Engineer: This site mixes lysines and an arginine with exposed hydrophobic side chains, so how does an antibody pair those charges while covering the greasy patches? The target is a carrot Glabrous enhancer-binding protein-like DBD domain-containing protein.

Target sequence: MEVMKSAPIITKVFTQKDEIKLLKSMIRYKSEKSRDATSDLADFTDFVKPLSFPASKTQVGGKIQRLRTKFRNNFKREKHGKKPIGYFNKHQCQLYGLSKKIWATLVQVDSDDEEGVGNDN

Starting Fv: VH: QVQLQQPGAELVMPGASVKLSCKASGYIFDLDDIHWVKQRPGEGLEWIGEIFPLFGTTNDNQKFKGKATLTVDKSSSTAYMQLSSLTSEDSAVYYCARESEQNPKIDGMAYWGQGTSVTVSS VL: DIQMTQSPSSLSASLGGKVTITCKASQDVYLYLAWYQHKPGKGPRLLIHYASYRAPGIPSRFSGSGSGRDYSFSISNLEPVDIATYYCLQNNEDDTFGAGTKLELK

The predicted pose of the binder on its target:
């Protein structure tokens, strides 16, 4: 039986606690360093350690991007009167709330800029 | 210096409720979970739950579902635990604890109150 | 729900000696494992977090190790102030204390 070709090795998986820690650390990093975690991923990767595994800069950056994408999808749902995906899941609610703290200001600034240009008064 | 202030003792009647306070000196950081821990006389420590102050959301030990309700008042930097329908099994010391905000690499309850001794009279 | 099995329930050791306490989790806790000291009349004290990292101000005679489900905590060069009850805590998911280990001196 040739199982090893059909069973990919997934050994580098962020746990639920890792995800929460990443987002909390992004908020703390901005507070302490006066710049976004993504402006210096190497420094941020050292800042957030330890995690459940020795995550590389590339792994941390990729996870942040996936979390940001999830947030944008849920933020769009909420703006259209729908509940975020995973609304009744405690972990997903925490992720969304933390993500909102990190990224909703950026989305709100973009919206304000568009509204401000279109509403000059 | 962060300190957690708890009342020393509460004497309560069976069937009543009590609301225990845990006041942080300074202010409650939004990102540092606040935990509650129970210890009956001669027994070990038992985690009740935690509250995340930024959203007021909780993560509770299922054993205490319906018994303990956790809240926070950020304007007064005070966390609360309400214990309902008190029985003699609720007679214990109740600690509040807080995660560290000064060293983001510390993952644990770094600051502890001195505990409130709750006695449910017979 | 993660259960923590802490052993032994009590220990008797001599001043200057070394003790080791173990905790086994019912599932992997990914190094999210802490050790606390508790003396009557006081709040607990964080000694070790992330399985092996000492909290600020904790002397090097306190140490922790382990991974997966199996974790150990040791105190070397025992002093009278070390008389206490010690607890492991997993904080990966819905925090769970071990049952505790009461340390006594011979």

Analyst: Every structure here is predicted, and binding changes reflect how a model rates each variant's interface, not measurements. H: and L: mark the heavy and light chains, each numbered sequentially; unprefixed residues are the target's. The starting Fv is our working design.

Engineer: What about H:K105N with L:N91E? H:K105 hydrogen-bonds to the D46 and K49 backbones, and the L:N91 backbone to K17.

Analyst: This candidate scores below the working design. The model cannot place it confidently. Asparagine may lack lysine's reach, but either replacement could be responsible.

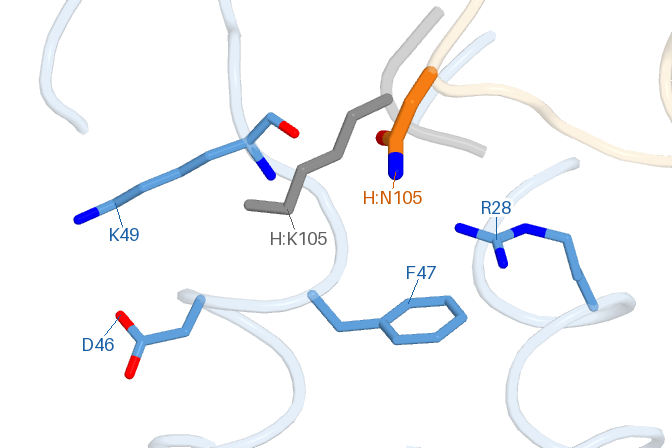
H:K105N near D46, F47 and K49, with the old side chain gray, the new orange and target residues blue. Dashes in these pictures mark polar contacts in a single prediction; the text counts only contacts that most of the models share.

Engineer: In CDR-H1, H:L31 rests against I27 and R28, and H:D32 forms a salt bridge with R28. How do H:L31W and H:D32Q fare?

Analyst: Together they score below the working design, leaving the pose uncertain. Added bulk or lost charge could explain it.

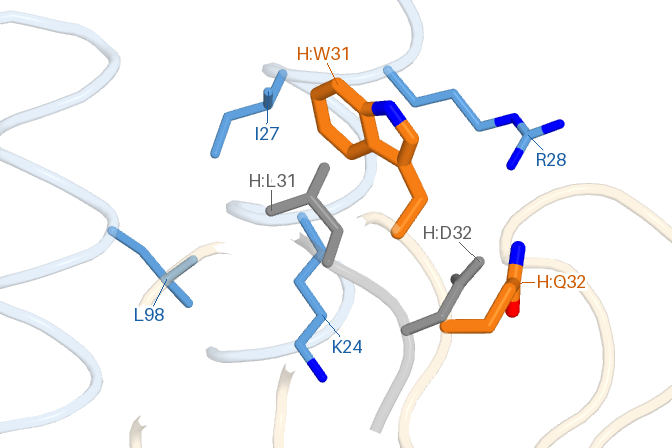
H:L31W and H:D32Q near K24, I27 and R28.

Engineer: H:D107 in CDR-H3 pairs with K17. And H:D107E?

Analyst: It scores below the working design, with no reliable placement. The charge is unchanged, so the extra methylene probably misplaces the carboxylate.

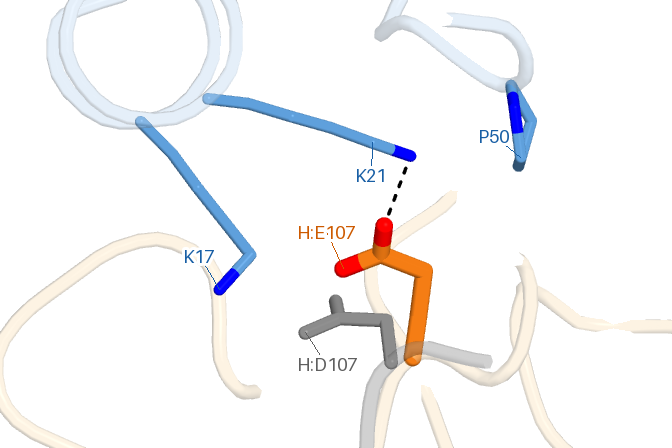
H:D107E near K17, K21 and P50.

Engineer: What does L:Y32T do? This CDR-L1 tyrosine lies against K17 and S52 and hydrogen-bonds to D18.

Analyst: The score falls below the working design's, and no dependable pose emerges. Threonine keeps a hydroxyl but likely cannot replace the ring's reach and surface.

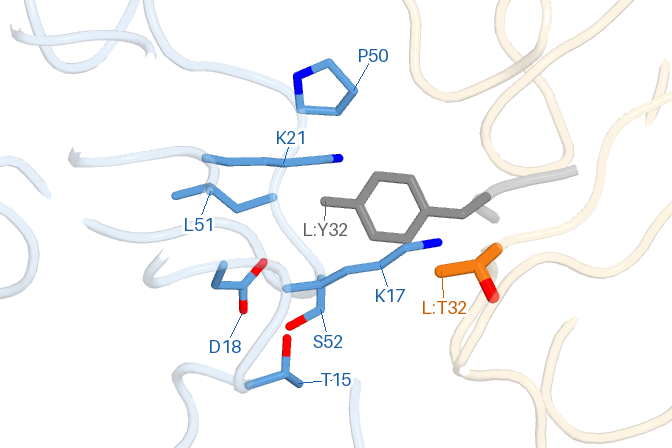
L:Y32T near K17, D18 and S52.

Engineer: H:I106 has no consistent target contact. What about H:I106K?

Analyst: That scores below the working design, its placement unresolved. Contacts don't explain it; perhaps isoleucine supports CDR-H3, or the basic site repels another lysine.

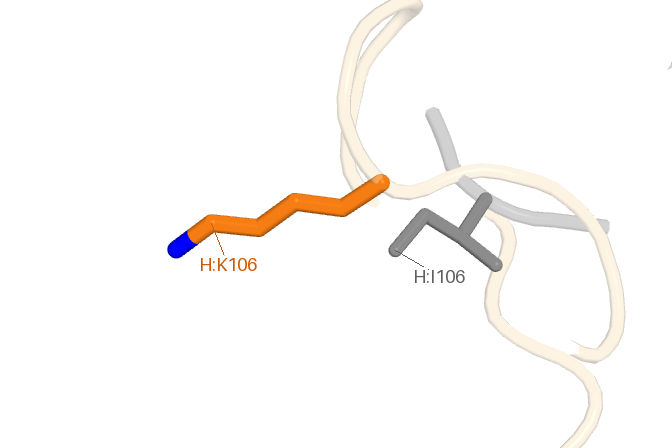
H:I106K, with no target residue close enough to draw.

Engineer: And H:K105E, at the lysine bonding to the D46 and K49 backbones?

Analyst: It too scores below the working design, without a trustworthy pose. Glutamate cannot donate hydrogen bonds to backbone carbonyls. Like the asparagine candidate, this suggests a long donor suits the position.

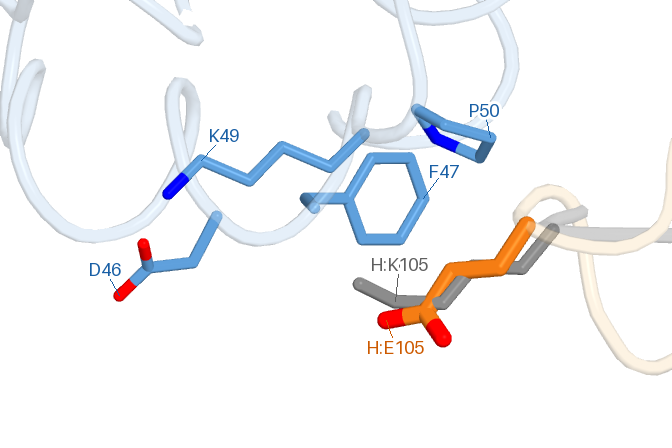
H:K105E near D46, F47 and K49.

Engineer: Neither H:T57 in CDR-H2 nor L:L31 in CDR-L1 touches the target consistently. What of H:T57S with L:L31I?

Analyst: The pair scores above the working design, and both carry forward. L:I31 meets P50 and L51, and L:Y50 gains K21, though H:D32 loses its R28 bridge. H:S57 makes no lasting contact. Isoleucine's branching may suit that hydrophobic loop, but neither replacement is tested alone.

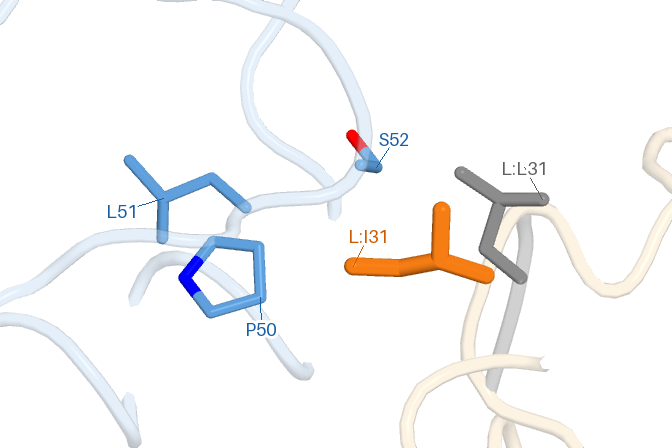
L:L31I near P50, L51 and S52.

Engineer: H:E101 in CDR-H3 leans on K24 and R28, salt-bridging the former and bonding to the latter through its backbone. L:Y32 still contacts K17, D18 and S52. How about H:E101D with L:Y32Q?

Analyst: They score far below the working design, and the pose becomes uncertain. Losing the ring is a plausible cause, given L:Y32T, but the shorter acid may contribute.

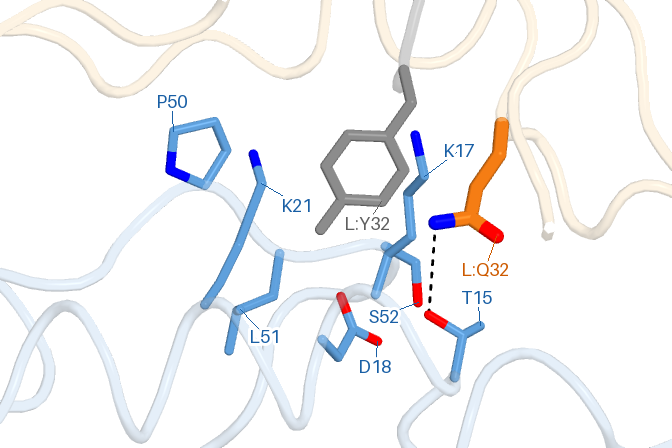
L:Y32Q near K17, D18 and S52.

Engineer: And H:E101G alone, removing that side chain from K24 and R28?

Analyst: It scores above the working design and is kept. Glycine only grazes K24, and the pose shifts. H:D33 swaps its K24 salt bridge for K90, which H:E50 also pairs with; H:L31 leaves I27 and H:F52 leaves K24. A smaller, more flexible residue may let the heavy chain settle around K90.

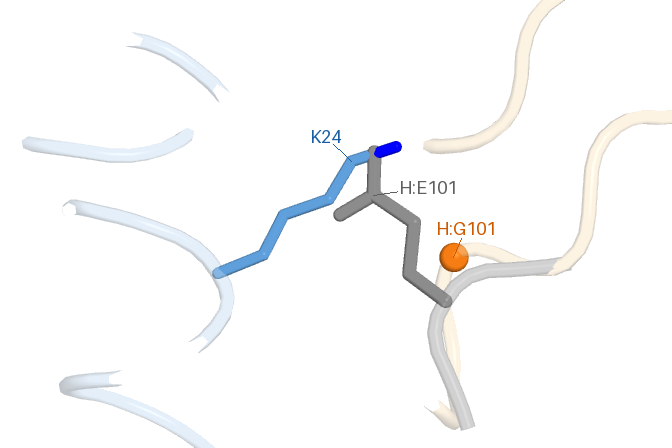
H:E101G near K24, with the old binder laid onto the new pose.

Engineer: H:L31 now just brushes G97 and K101, while L:Y53 in CDR-L2 covers P50. What about H:L31P with L:Y53K?

Analyst: This candidate scores far below the working design. Neither new residue holds a contact, H:F52 loses K90, and H:S57 loses the K90 and C93 contacts it has by now. Proline may distort CDR-H1, or lysine may cover P50 poorly.

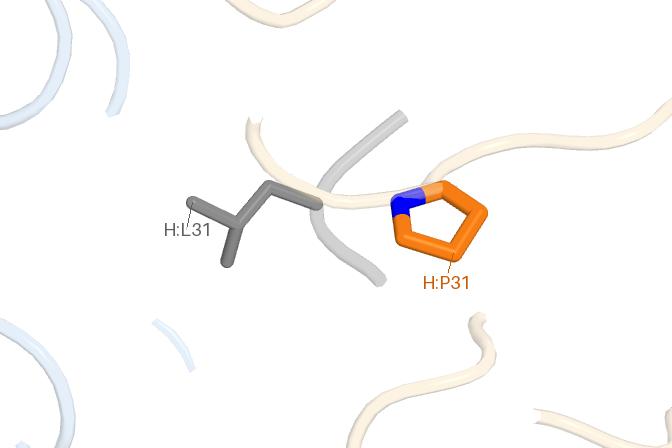
H:L31P, with no target residue close enough to draw.

Engineer: L:L33 makes no regular target contact. What happens with L:L33F?

Analyst: Its score is above the working design's, so it carries forward. Phenylalanine makes no regular contact either, leaving the gain unexplained by the interface. It might steady CDR-L1 from beneath.

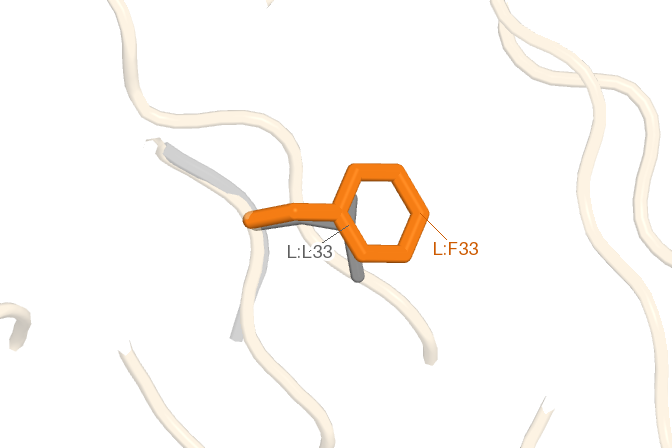
L:L33F, with no target residue close enough to draw.

Engineer: H:Q102 in CDR-H3 only skims R28. And H:Q102S?

Analyst: Far below the working design is where it scores. Serine holds no contact, and the pose moves: H:D33 and H:E50 lose K90, H:D33 and H:F52 return to K24, and H:L31 returns to I27. Glutamine may help shape the loop for the K90 arrangement.

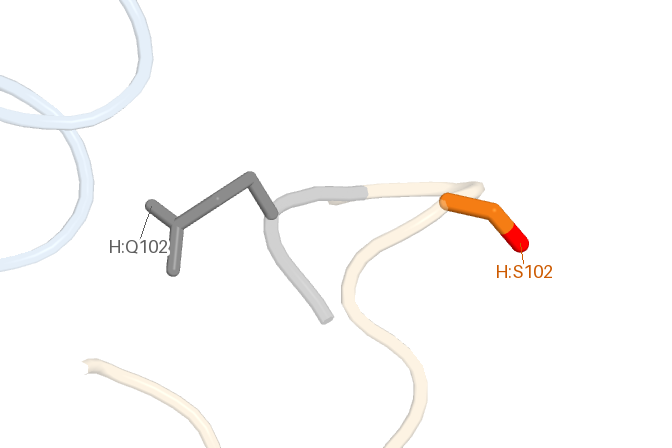
H:Q102S, with no target residue close enough to draw.

Engineer: H:F29 in CDR-H1 has no stable target contact, and H:L54 in CDR-H2 lightly touches G97. How do H:F29S and H:L54I do?

Analyst: They score below the working design. H:S29 stays unengaged, H:I54 meets K101, and H:D30 gains a salt bridge there. However, H:D33 reverts to K24, and both it and H:E50 lose K90, a trade that apparently doesn't pay.

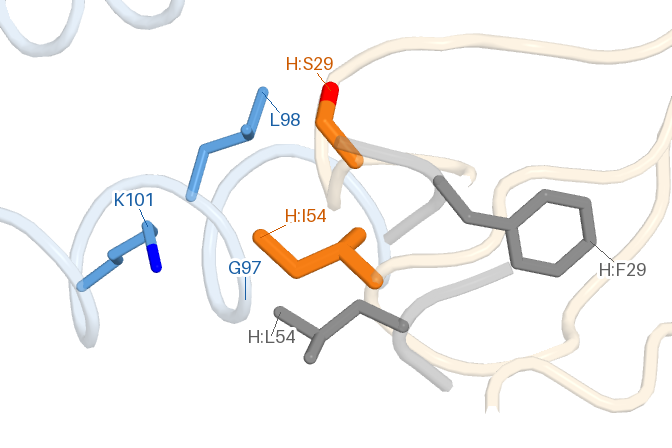
H:L54I and H:F29S, with G97, L98 and K101 drawn.

Engineer: What about H:L54I alone, replacing the leucine beside G97?

Analyst: Alone, it scores far below the working design. Isoleucine again reaches K101, and hydrogen bonds form from H:K105 to the K49 backbone and L:Y50 to K21. But H:F52 loses K90 and C93, and H:S57 loses K90. Branching near the backbone may disturb CDR-H2, an effect H:F29S seems to soften.

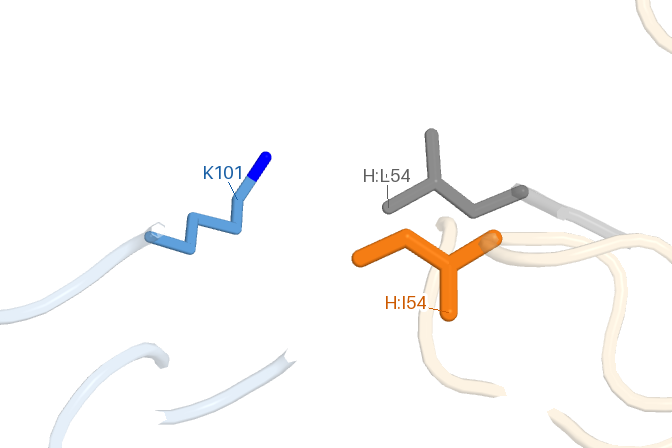
H:L54I near K101.

Engineer: L:N92 in CDR-L3 makes glancing contact with T15 and K17. And L:N92G?

Analyst: The candidate scores below the working design. Glycine retains only a faint touch on K17, although L:E93 gains Q16. Extra flexibility may loosen the loop beside L:N91.

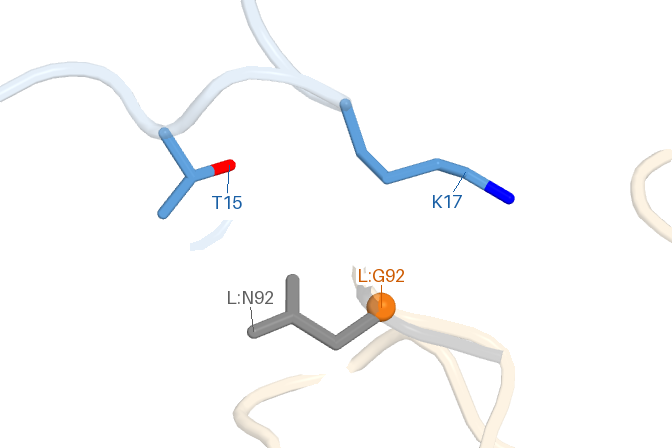
L:N92G near T15 and K17.

Engineer: Which design comes out best?

Analyst: The one carrying H:T57S, H:E101G, L:L31I and L:L33F. It scores far above the start, with a confidently predicted interface.

Final Fv: VH: QVQLQQPGAELVMPGASVKLSCKASGYIFDLDDIHWVKQRPGEGLEWIGEIFPLFGSTNDNQKFKGKATLTVDKSSSTAYMQLSSLTSEDSAVYYCARESGQNPKIDGMAYWGQGTSVTVSS VL: DIQMTQSPSSLSASLGGKVTITCKASQDVYIYFAWYQHKPGKGPRLLIHYASYRAPGIPSRFSGSGSGRDYSFSISNLEPVDIATYYCLQNNEDDTFGAGTKLELK

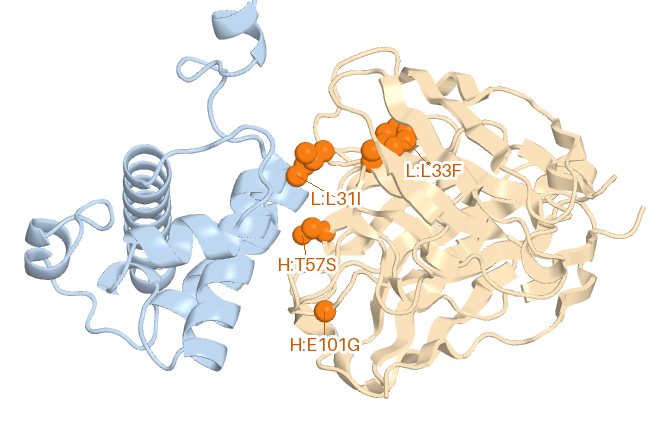
The final complex, target pale blue and binder pale orange, with side chains that differ from the start as orange spheres.

Engineer: So what does this target want?

Analyst: The predictions favor well-placed acids opposite its lysines: H:D33 and H:E50 at K90, H:E99 at K24, and a short aspartate, H:D107, at K17. They favor aromatics on the flanks, with H:F52 and H:F55 covering the helix from K90 to G97, L:Y32 at K17 and D18, and L:Y50 and L:Y53 joining L:I31 around P50. In CDR-H3, H:P104 lies against K24, S25 and R28, and H:K105 supplies a long donor to the F47 backbone.

They also favor glycine at H:101 and retaining H:L54, H:Q102, H:I106 and L:N92, despite their sparse contacts. Avoid shrinking L:Y32, lengthening H:D107, reversing the charge of H:K105, or trading the K90 contacts for new ones elsewhere.